Biochemist: A tryptophan on a helix marks the site on our target, the general stress protein CsbD from Bacteroidota. The binder is an antibody Fv, with its heavy chain (HC) and light chain (LC) each numbered sequentially.

The target sequence is: MKEYELKIECSWDEVKEMLQEIEIDLTDEDLAYEQGQEKELLDRLSRKLNISVPEVKAWIESVSHNRGVAG

The starting Fv is: VH: EVTLKESGPALVKPTQTLTLTCTFSGFDDNKENSRAGWIRQPPGKALEWLANIDPKDNKYYNPSLKNRLTISKDTSKNQVVLTMTNMDPVDTATYYCARQFTNILDVWGQGTMVTVSS VL: DIQMTQSPSSLSASVGDRVTITCLASEDVGIWLAWYQQKPGKAPKLLIYAADILQSGVPSRFSGSGSGTDYTLTISSLQPEDFATYYCQQSDSDSWTFGGGTKVEIK

Co-folded model of the target and the binder:
């Protein structure tokens, strides 16, 4: 469904760097992702952070938008 | 969707110990990884942070109140508990629990009024 | 303890006005600055985190800026539902602190 759609506005490496700055406990393995693997990524982060998949999606997209527009 | 609810409201006498319980409802797939905090607000005054607890059971307290505060989790009951000793009328406030996500408080309970008077 | 000084403590504004609220930290807090909105009788609501990232569901008329010790919340065109008290909060240290609040009132 739409909760596994992930709109990324900059490179995943840029998003990943910001997510790890905000949440220091996230490892490279937690953030392993290639296009098409949205479900696996979001489910994994939802369990680790104990927040819902829609909340993980909103977080990643907000970070991506901020980095993509303003840096 | 997660919701949080504080126990109370409470009327407490000076010198007594306050115990507040925050109960999480809704989404909570990995209870060990819950993060929560407590914040209070005296009537008409600013927000004051009290304590946080993280998944590794690290506990962080407002330094001005640290000798009076204890925070703990009861994962079996989906609860976070705050204890505050030696209550005084200046501690009269609305007490909030909140979910911590990263370094922010993104979901808040409705708050509970704690009144301290003789 | 990192002290957070908000200014002004209150302001009066009209619908459509550009509103700017300032938060000054006693030490460098980096990106670890958040803004909350609180309406009377309600719990605070997160608006902005990491100094300038808009929380999901928050209108784009809200923006955050600043770094180091000086941070700003801006409402580009004030709406009727924006009359509230706004708090900044630092989370750089093990001891989180809120600013004193800025009450935005109808003129």
């Amino acid at each position: 469904m739409k909760e596994y759609e992930l709109k990324i506005e900059c490179s995943w490496d840029e998003v990943k760097e910001m997510l790890q700055e905000i949440e220091i406990d996230l490892t490279d393995e937690d953030l392993a992702y290639e296009q098409g693997q949205e479900k696996e990524l979001l489910d994994r982060l939802s369990r680790k952070l104990n927040i819902s998949v829609p909340e993980v999606k909103a977080w990643i997209e907000s970070v991506s938008h901020n980095r993509g527009v303003a840096g | 969707e997660v919701t949080l609810k504080e126990s109370g409201p409470a009327l407490v006498k000076p010198t007594q110990t306050l115990t507040l319980t925050c109960t999480f409802s809704g989404f909570d797939d990995n209870k060990e990884n819950s993060r929560a905090g407590w914040i209070r607000q005296p009537p008409g005054k600013a927000l004051e942070w009290l304590a946080n607890i993280d998944p590794k059971d690290n506990k962080y307290y407002n330094p001005s109140l640290k000798n009076r505060l204890t925070i703990s989790k009861d994962t079996s009951k989906n609860q976070v508990v705050l204890t505050m000793t030696n209550m005084d009328p200046v501690d009269t406030a609305t007490y909030y629990c909140a979910r911590q996500f990263t370094n922010i408080l993104d979901v808040w309970g409705q708050g509970t009024m704690v009144t301290v008077s003789s | 303890d990192i002290q957070m000084t908000q200014s002004p403590s209150s302001l009066s504004a009209s619908v459509g006005d550009r509103v700017t609220i300032t938060c000054l930290a006693s030490e460098d807090v980096g990106i670890w600055l958040a803004w909350y909105q609180q309406k009377p009788g309600k719990a605070p609501k997160l608006l902005i985190y990491a100094a300038d990232i808009l929380q999901s569901g928050v209108p784009s008329r809200f923006s955050g800026s600043g770094s180091g010790t000086d941070y700003t919340l801006t409402i580009s065109s004030l709406q009727p539902e924006d009359f509230a008290t706004y708090y900044c909060q630092q989370s750089d240290s093990d001891s989180w602190t809120f600013g004193g609040g800025t009450k935005v009132e109808i003129k």

Structural biologist: All the structures and outcomes here come from computation, with nothing measured at the bench. I'll mark binder residues HC or LC; the others belong to the target.

Biochemist: The first round is HC R35S, in CDR-H1. How does it fare?

Structural biologist: It ranks far lower than the start. HC R35 forms salt bridges with E23 and D25, and serine has neither the charge nor the reach to replace them. That loss is the likely cause, though the variant can't be placed reliably on the target.

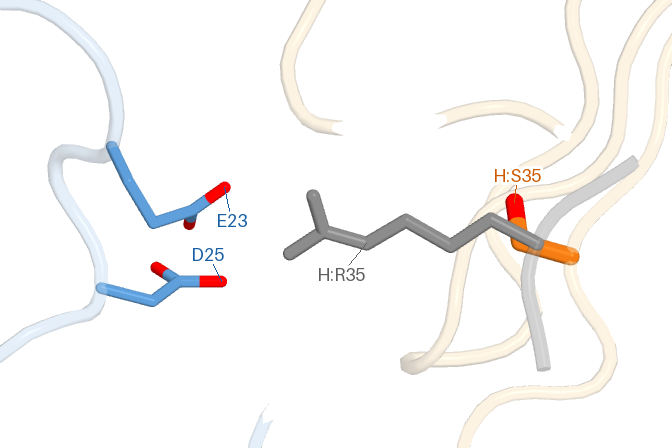
HC R35S overlaid on the starting pose near E23 and D25, with the old side chain gray, the new one orange and target residues blue. Dashes in these pictures mark polar contacts in a single prediction; a bond that most other predictions lack is treated as absent in the text.

Biochemist: What about HC K31E, in the same loop?

Structural biologist: That is expected to hurt badly. HC K31 only grazes N50, and the variant has no dependable pose, so the contacts don't explain it. An added negative charge may be unwelcome against this acidic target.

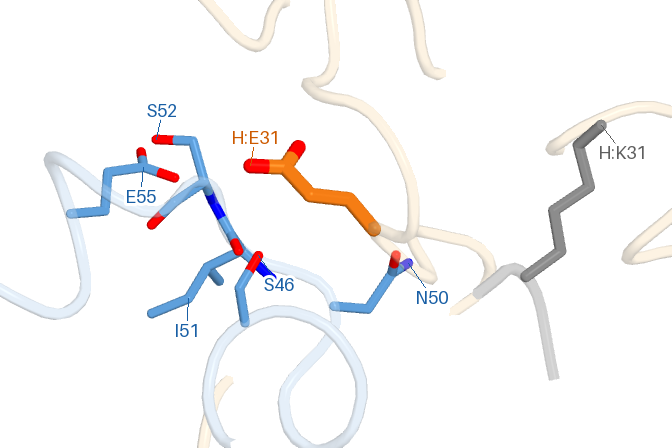
HC K31E overlaid on the starting pose, with N50, I51 and E55.

Biochemist: And LC I53Y, in CDR-L2?

Structural biologist: It ranks far lower. LC I53 nestles against the helical residues M18, S62 and N66. No convincing pose emerges with tyrosine, whose ring may be too bulky there.

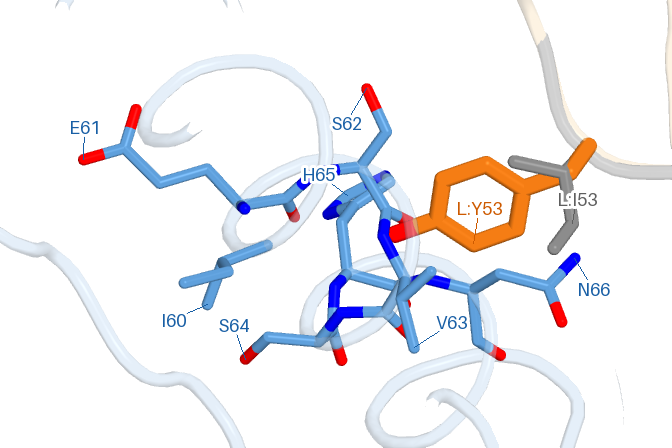
LC I53Y overlaid on the starting pose, with S62, V63 and N66.

Biochemist: What does the framework substitution LC Y49I do?

Structural biologist: The design drops far down the ranking. LC Y49 lies against W59, whereas the isoleucine variant's placement is uncertain. A flat ring probably matches the tryptophan better than a branched chain does.

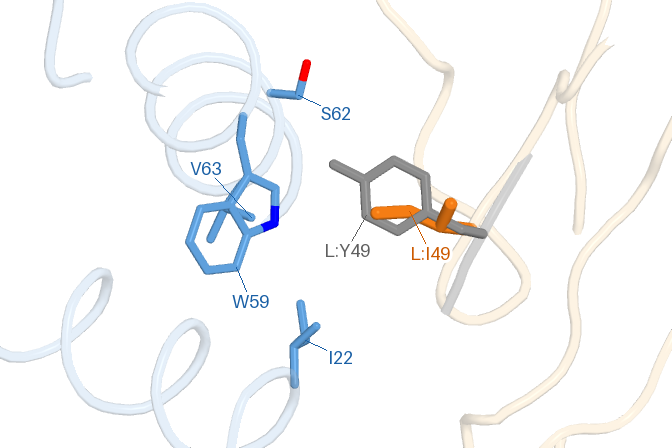
LC Y49I overlaid on the starting pose, with I22, W59 and S62.

Biochemist: How about HC D28L, in CDR-H1?

Structural biologist: It ranks higher and becomes the incumbent. The aspartate hydrogen-bonds to N50, which leucine only brushes. HC N30 also loses its bond to the R47 backbone, and HC T102 its packing on W59. Those losses don't explain a gain, but shedding a negative charge might.

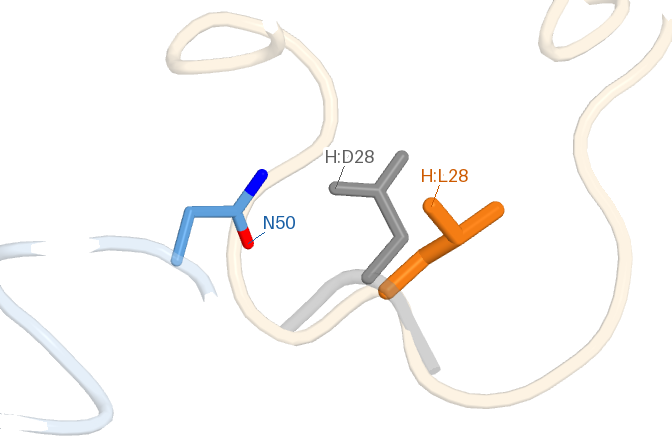
HC D28L beside N50.

Biochemist: On that background, what comes of HC D29T with LC I53Q?

Structural biologist: Together they are expected to hurt a great deal. HC T29 lacks the backbone hydrogen bond that the aspartate makes to N50. LC Q53 still touches M18 and hydrogen-bonds to N66, but gives up the packing on S62 and N66. The pose shifts, and LC D52 loses both its bonds to N66. I suspect the disturbed CDR-L2, though neither substitution is isolated.

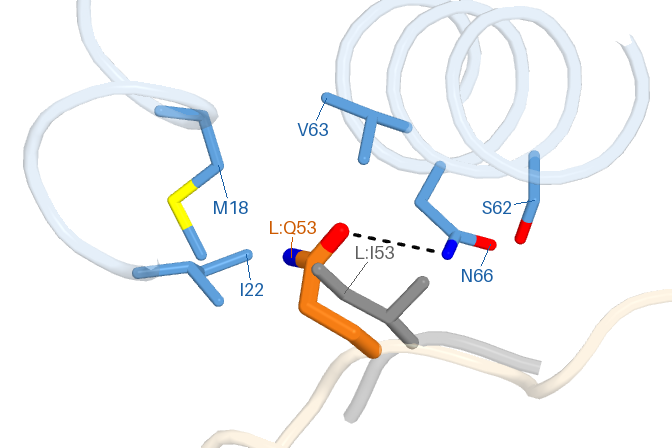
LC I53Q with M18, S62 and N66.

Biochemist: And LC W32Y, in CDR-L1?

Structural biologist: It ranks about level, so the incumbent stays. Tryptophan's packing on E21 and I22 gives way to a hydrogen bond from tyrosine to the E21 backbone. LC I31 picks up I22 and HC T102 regains W59, but HC D106 comes close to the like-charged E55. The gains and losses seem to cancel.

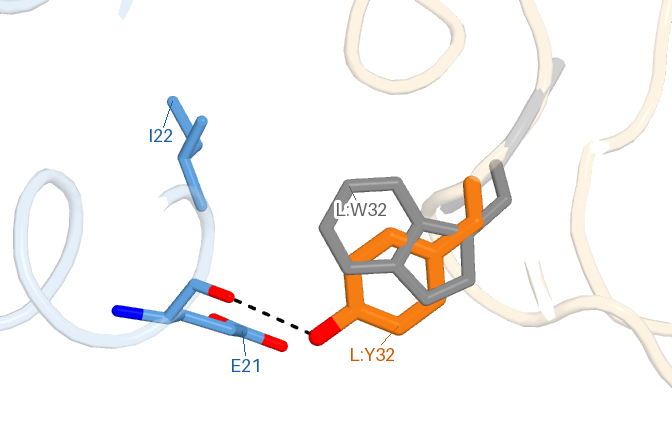
LC W32Y with E21 and I22.

Biochemist: The next round pairs HC D29F with LC Y49F. What happens?

Structural biologist: The pair is expected to help, and both are carried forward. LC F49 packs against I22 and S62 as well as W59, so a ring without the hydroxyl may fit this largely nonpolar patch better. HC F29 makes no lasting contact, and the backbone bonds from HC positions 29 and 30 to N50 go. HC F27 also leaves I51 and S52, and HC D106 nears E55. Either better ring packing or one less acid in CDR-H1 could outweigh all that; I can't divide the credit.

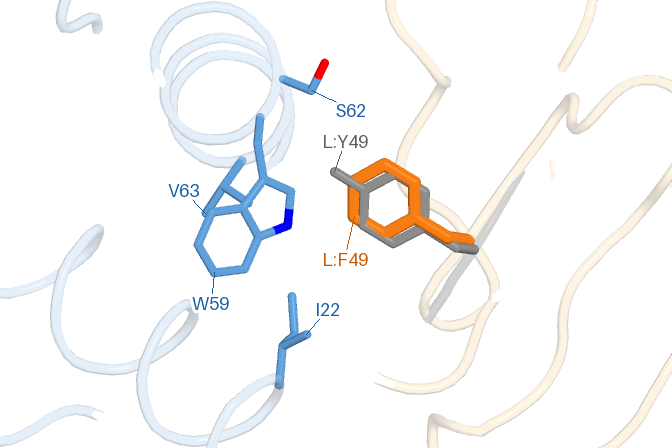
LC Y49F with I22, W59 and S62.

Biochemist: What about HC S34Y in CDR-H1 with HC F101V in CDR-H3?

Structural biologist: That ranks far below the incumbent. HC S34 hydrogen-bonds to N50, while HC F101 covers the hydrophobic cluster of L49, I51 and W59. Valine may underfill the cluster, or tyrosine may crowd N50, but there is no trustworthy pose to consult.

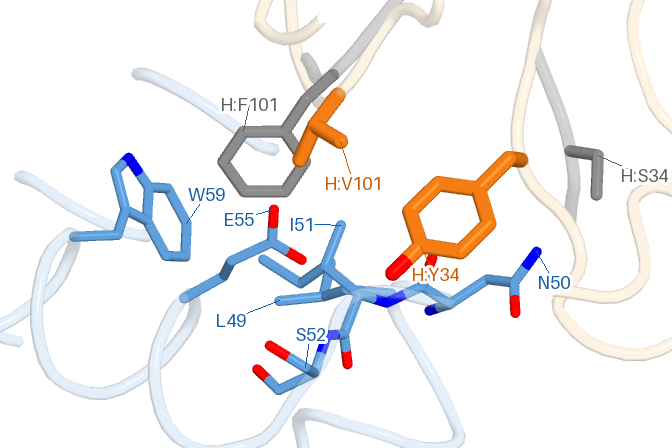
HC S34Y and HC F101V overlaid on the incumbent's pose, with L49, N50, I51 and W59.

Biochemist: And LC I31L in CDR-L1 with LC A50V in CDR-L2?

Structural biologist: Conservative as they look, they rank far lower. Leucine loses the isoleucine's contact with E21. Valine rests on I22 as alanine does, but neighboring LC F49 comes away from S62. The fit here appears sensitive to shape, and either change could be responsible.

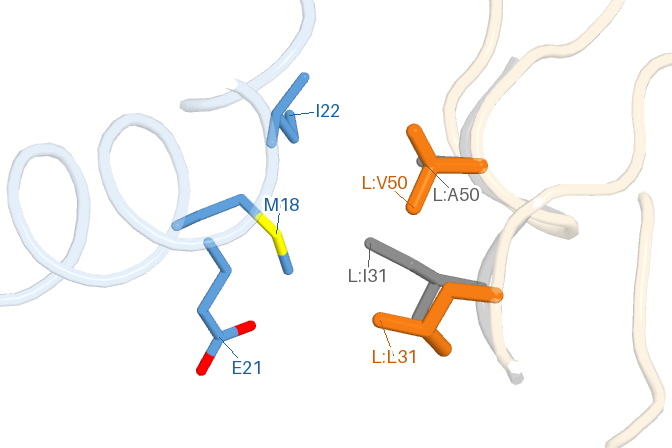
LC I31L and LC A50V with M18, E21 and I22.

Biochemist: How does HC F101Y do?

Structural biologist: It is expected to hurt severely. Phenylalanine sits against L49, I51 and W59, and with just a hydroxyl added the pose becomes unreliable. That cluster probably offers a polar group neither room nor a partner.

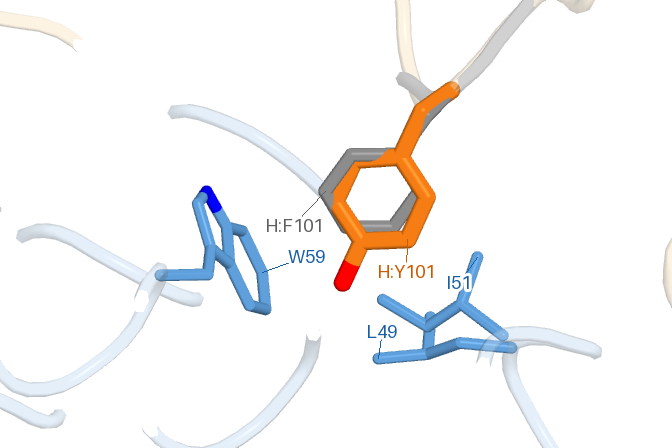
HC F101Y overlaid on the incumbent's pose, with L49, I51 and W59.

Biochemist: What of HC F27N, in CDR-H1, with LC F49T?

Structural biologist: They rank far lower. The substitutions remove two rings, HC F27 from N50 and LC F49 from I22, W59 and S62, and the new contacts can't be predicted with confidence. The result echoes LC Y49I in suggesting that W59 needs an aromatic neighbor, although the HC change may contribute.

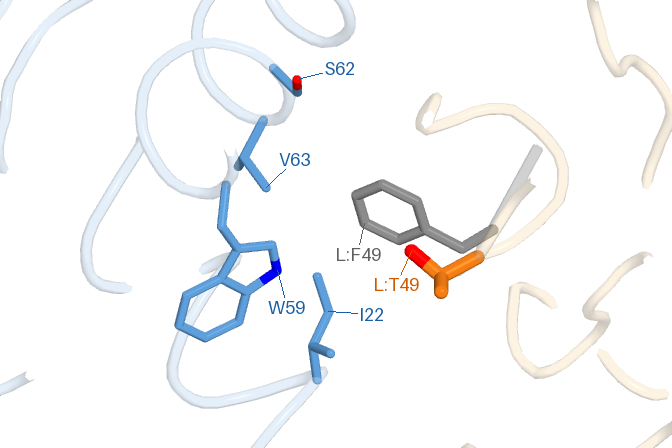
LC F49T with I22, W59 and S62.

Biochemist: And HC R99N, in CDR-H3?

Structural biologist: This one falls far below the incumbent. HC R99 forms a salt bridge with E55, whereas the short, neutral asparagine finds no steady partner. CDR-H1 contacts also change: HC F27 and HC S34 let go of N50, HC N30 gains a backbone bond to it, and HC F29 meets R47. Apparently these don't make up for the charge pair.

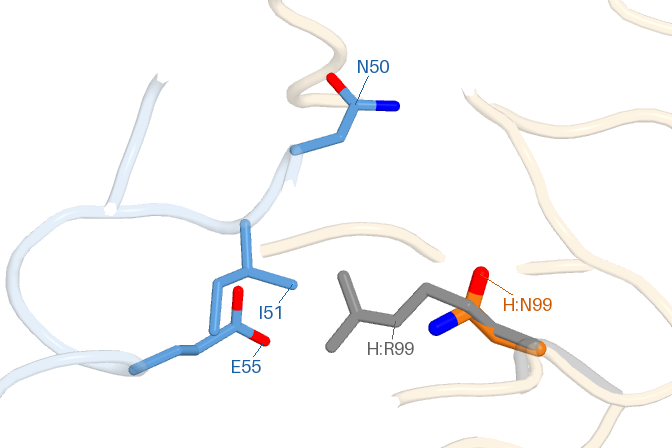
HC R99N with N50, I51 and E55.

Biochemist: What about HC N103K, further along that loop?

Structural biologist: It ranks higher and joins the incumbent. Neither residue touches the target consistently, so the contacts offer no explanation. Lysine might complement the target's negative charge from a distance, or influence the loop's shape.

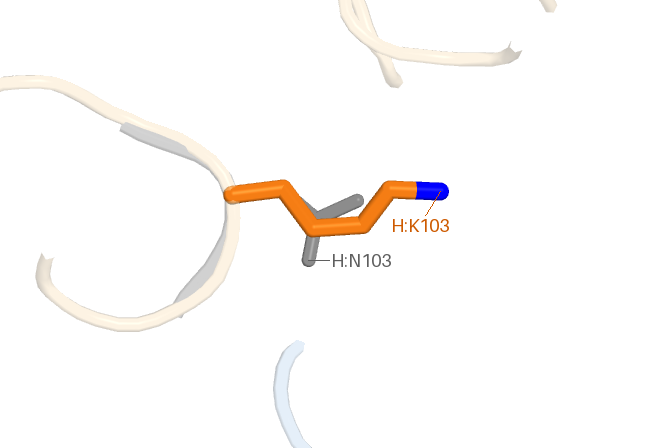
HC N103K, with no target residue near enough to be drawn.

Biochemist: How do HC R99S and HC F101S fare together?

Structural biologist: They are expected to hurt greatly, and no clear pose results. Serines can supply neither the salt bridge to E55 nor the cover over L49, I51 and W59. That agrees with the single substitutions at both positions.

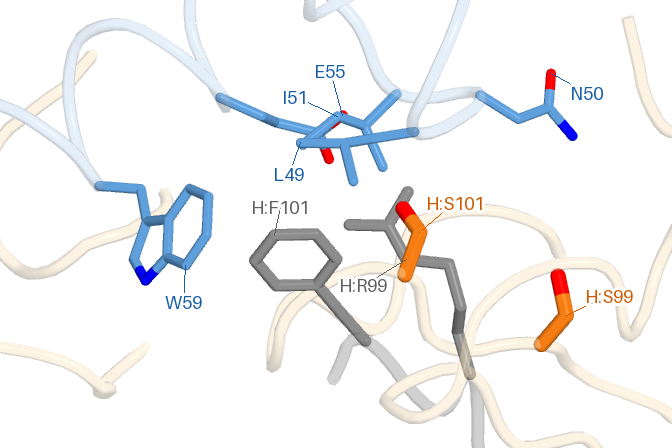
HC R99S and HC F101S overlaid on the incumbent's pose, with L49, I51, E55 and W59.

Biochemist: And HC S34L with LC W32Y?

Structural biologist: The ranking is essentially unchanged, and neither is kept. Leucine merely skims N50 where serine hydrogen-bonds to it, and tyrosine again trades packing on I22 for a bond to the E21 backbone. HC L28 loses a backbone bond to N50, HC F27 moves from N50 to I51 and S52, and HC F29 reaches R47. CDR-H1 seems able to swap one set of contacts for another.

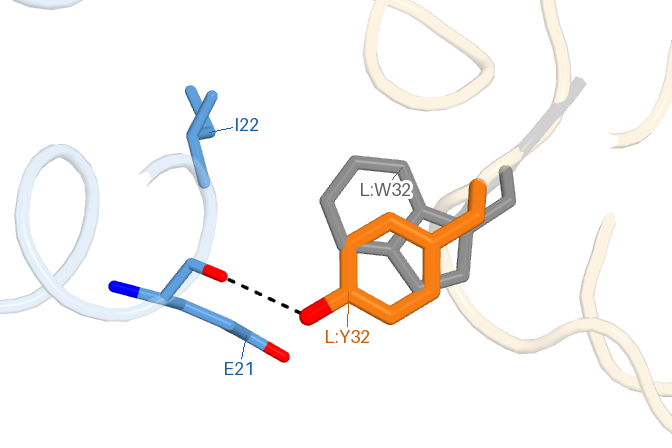
LC W32Y with E21 and I22.

Biochemist: Which design comes out best overall?

Structural biologist: The one carrying HC D28L, HC D29F, HC N103K and LC Y49F. It ranks far higher than the start, and its interface is predicted with confidence.

Its sequence is: VH: EVTLKESGPALVKPTQTLTLTCTFSGFLFNKENSRAGWIRQPPGKALEWLANIDPKDNKYYNPSLKNRLTISKDTSKNQVVLTMTNMDPVDTATYYCARQFTKILDVWGQGTMVTVSS VL: DIQMTQSPSSLSASVGDRVTITCLASEDVGIWLAWYQQKPGKAPKLLIFAADILQSGVPSRFSGSGSGTDYTLTISSLQPEDFATYYCQQSDSDSWTFGGGTKVEIK

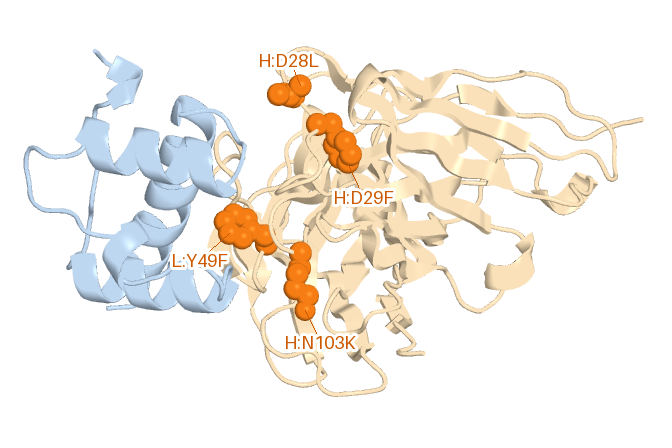
The whole final complex, with the target pale blue, the binder pale orange and side chains that differ from the start as orange spheres.

Biochemist: So what does this target want from a binder?

Structural biologist: The predictions favor nonpolar rings around W59: phenylalanine at HC 101, also covering L49 and I51, and an aromatic at LC 49, where phenylalanine reaches I22 and S62 too. Beside these they favor the compact fit of LC I31, LC A50 and LC I53, with LC D52 hydrogen-bonding to N66. LC 32 accepts tryptophan or tyrosine.

They also favor arginine at HC 99 to pair with E55, and basic residues at HC 31, 35 and 103, although those three make no steady contact in the final model. CDR-H1 meets N50 in several ways, and the higher-ranking designs replace its aspartates at HC 28 and 29 with hydrophobic residues. The changes to avoid, because they are predicted to weaken binding, are removing either arginine, putting an acid at HC 31, shrinking the rings against W59, and placing tyrosine at HC 101 or LC 53.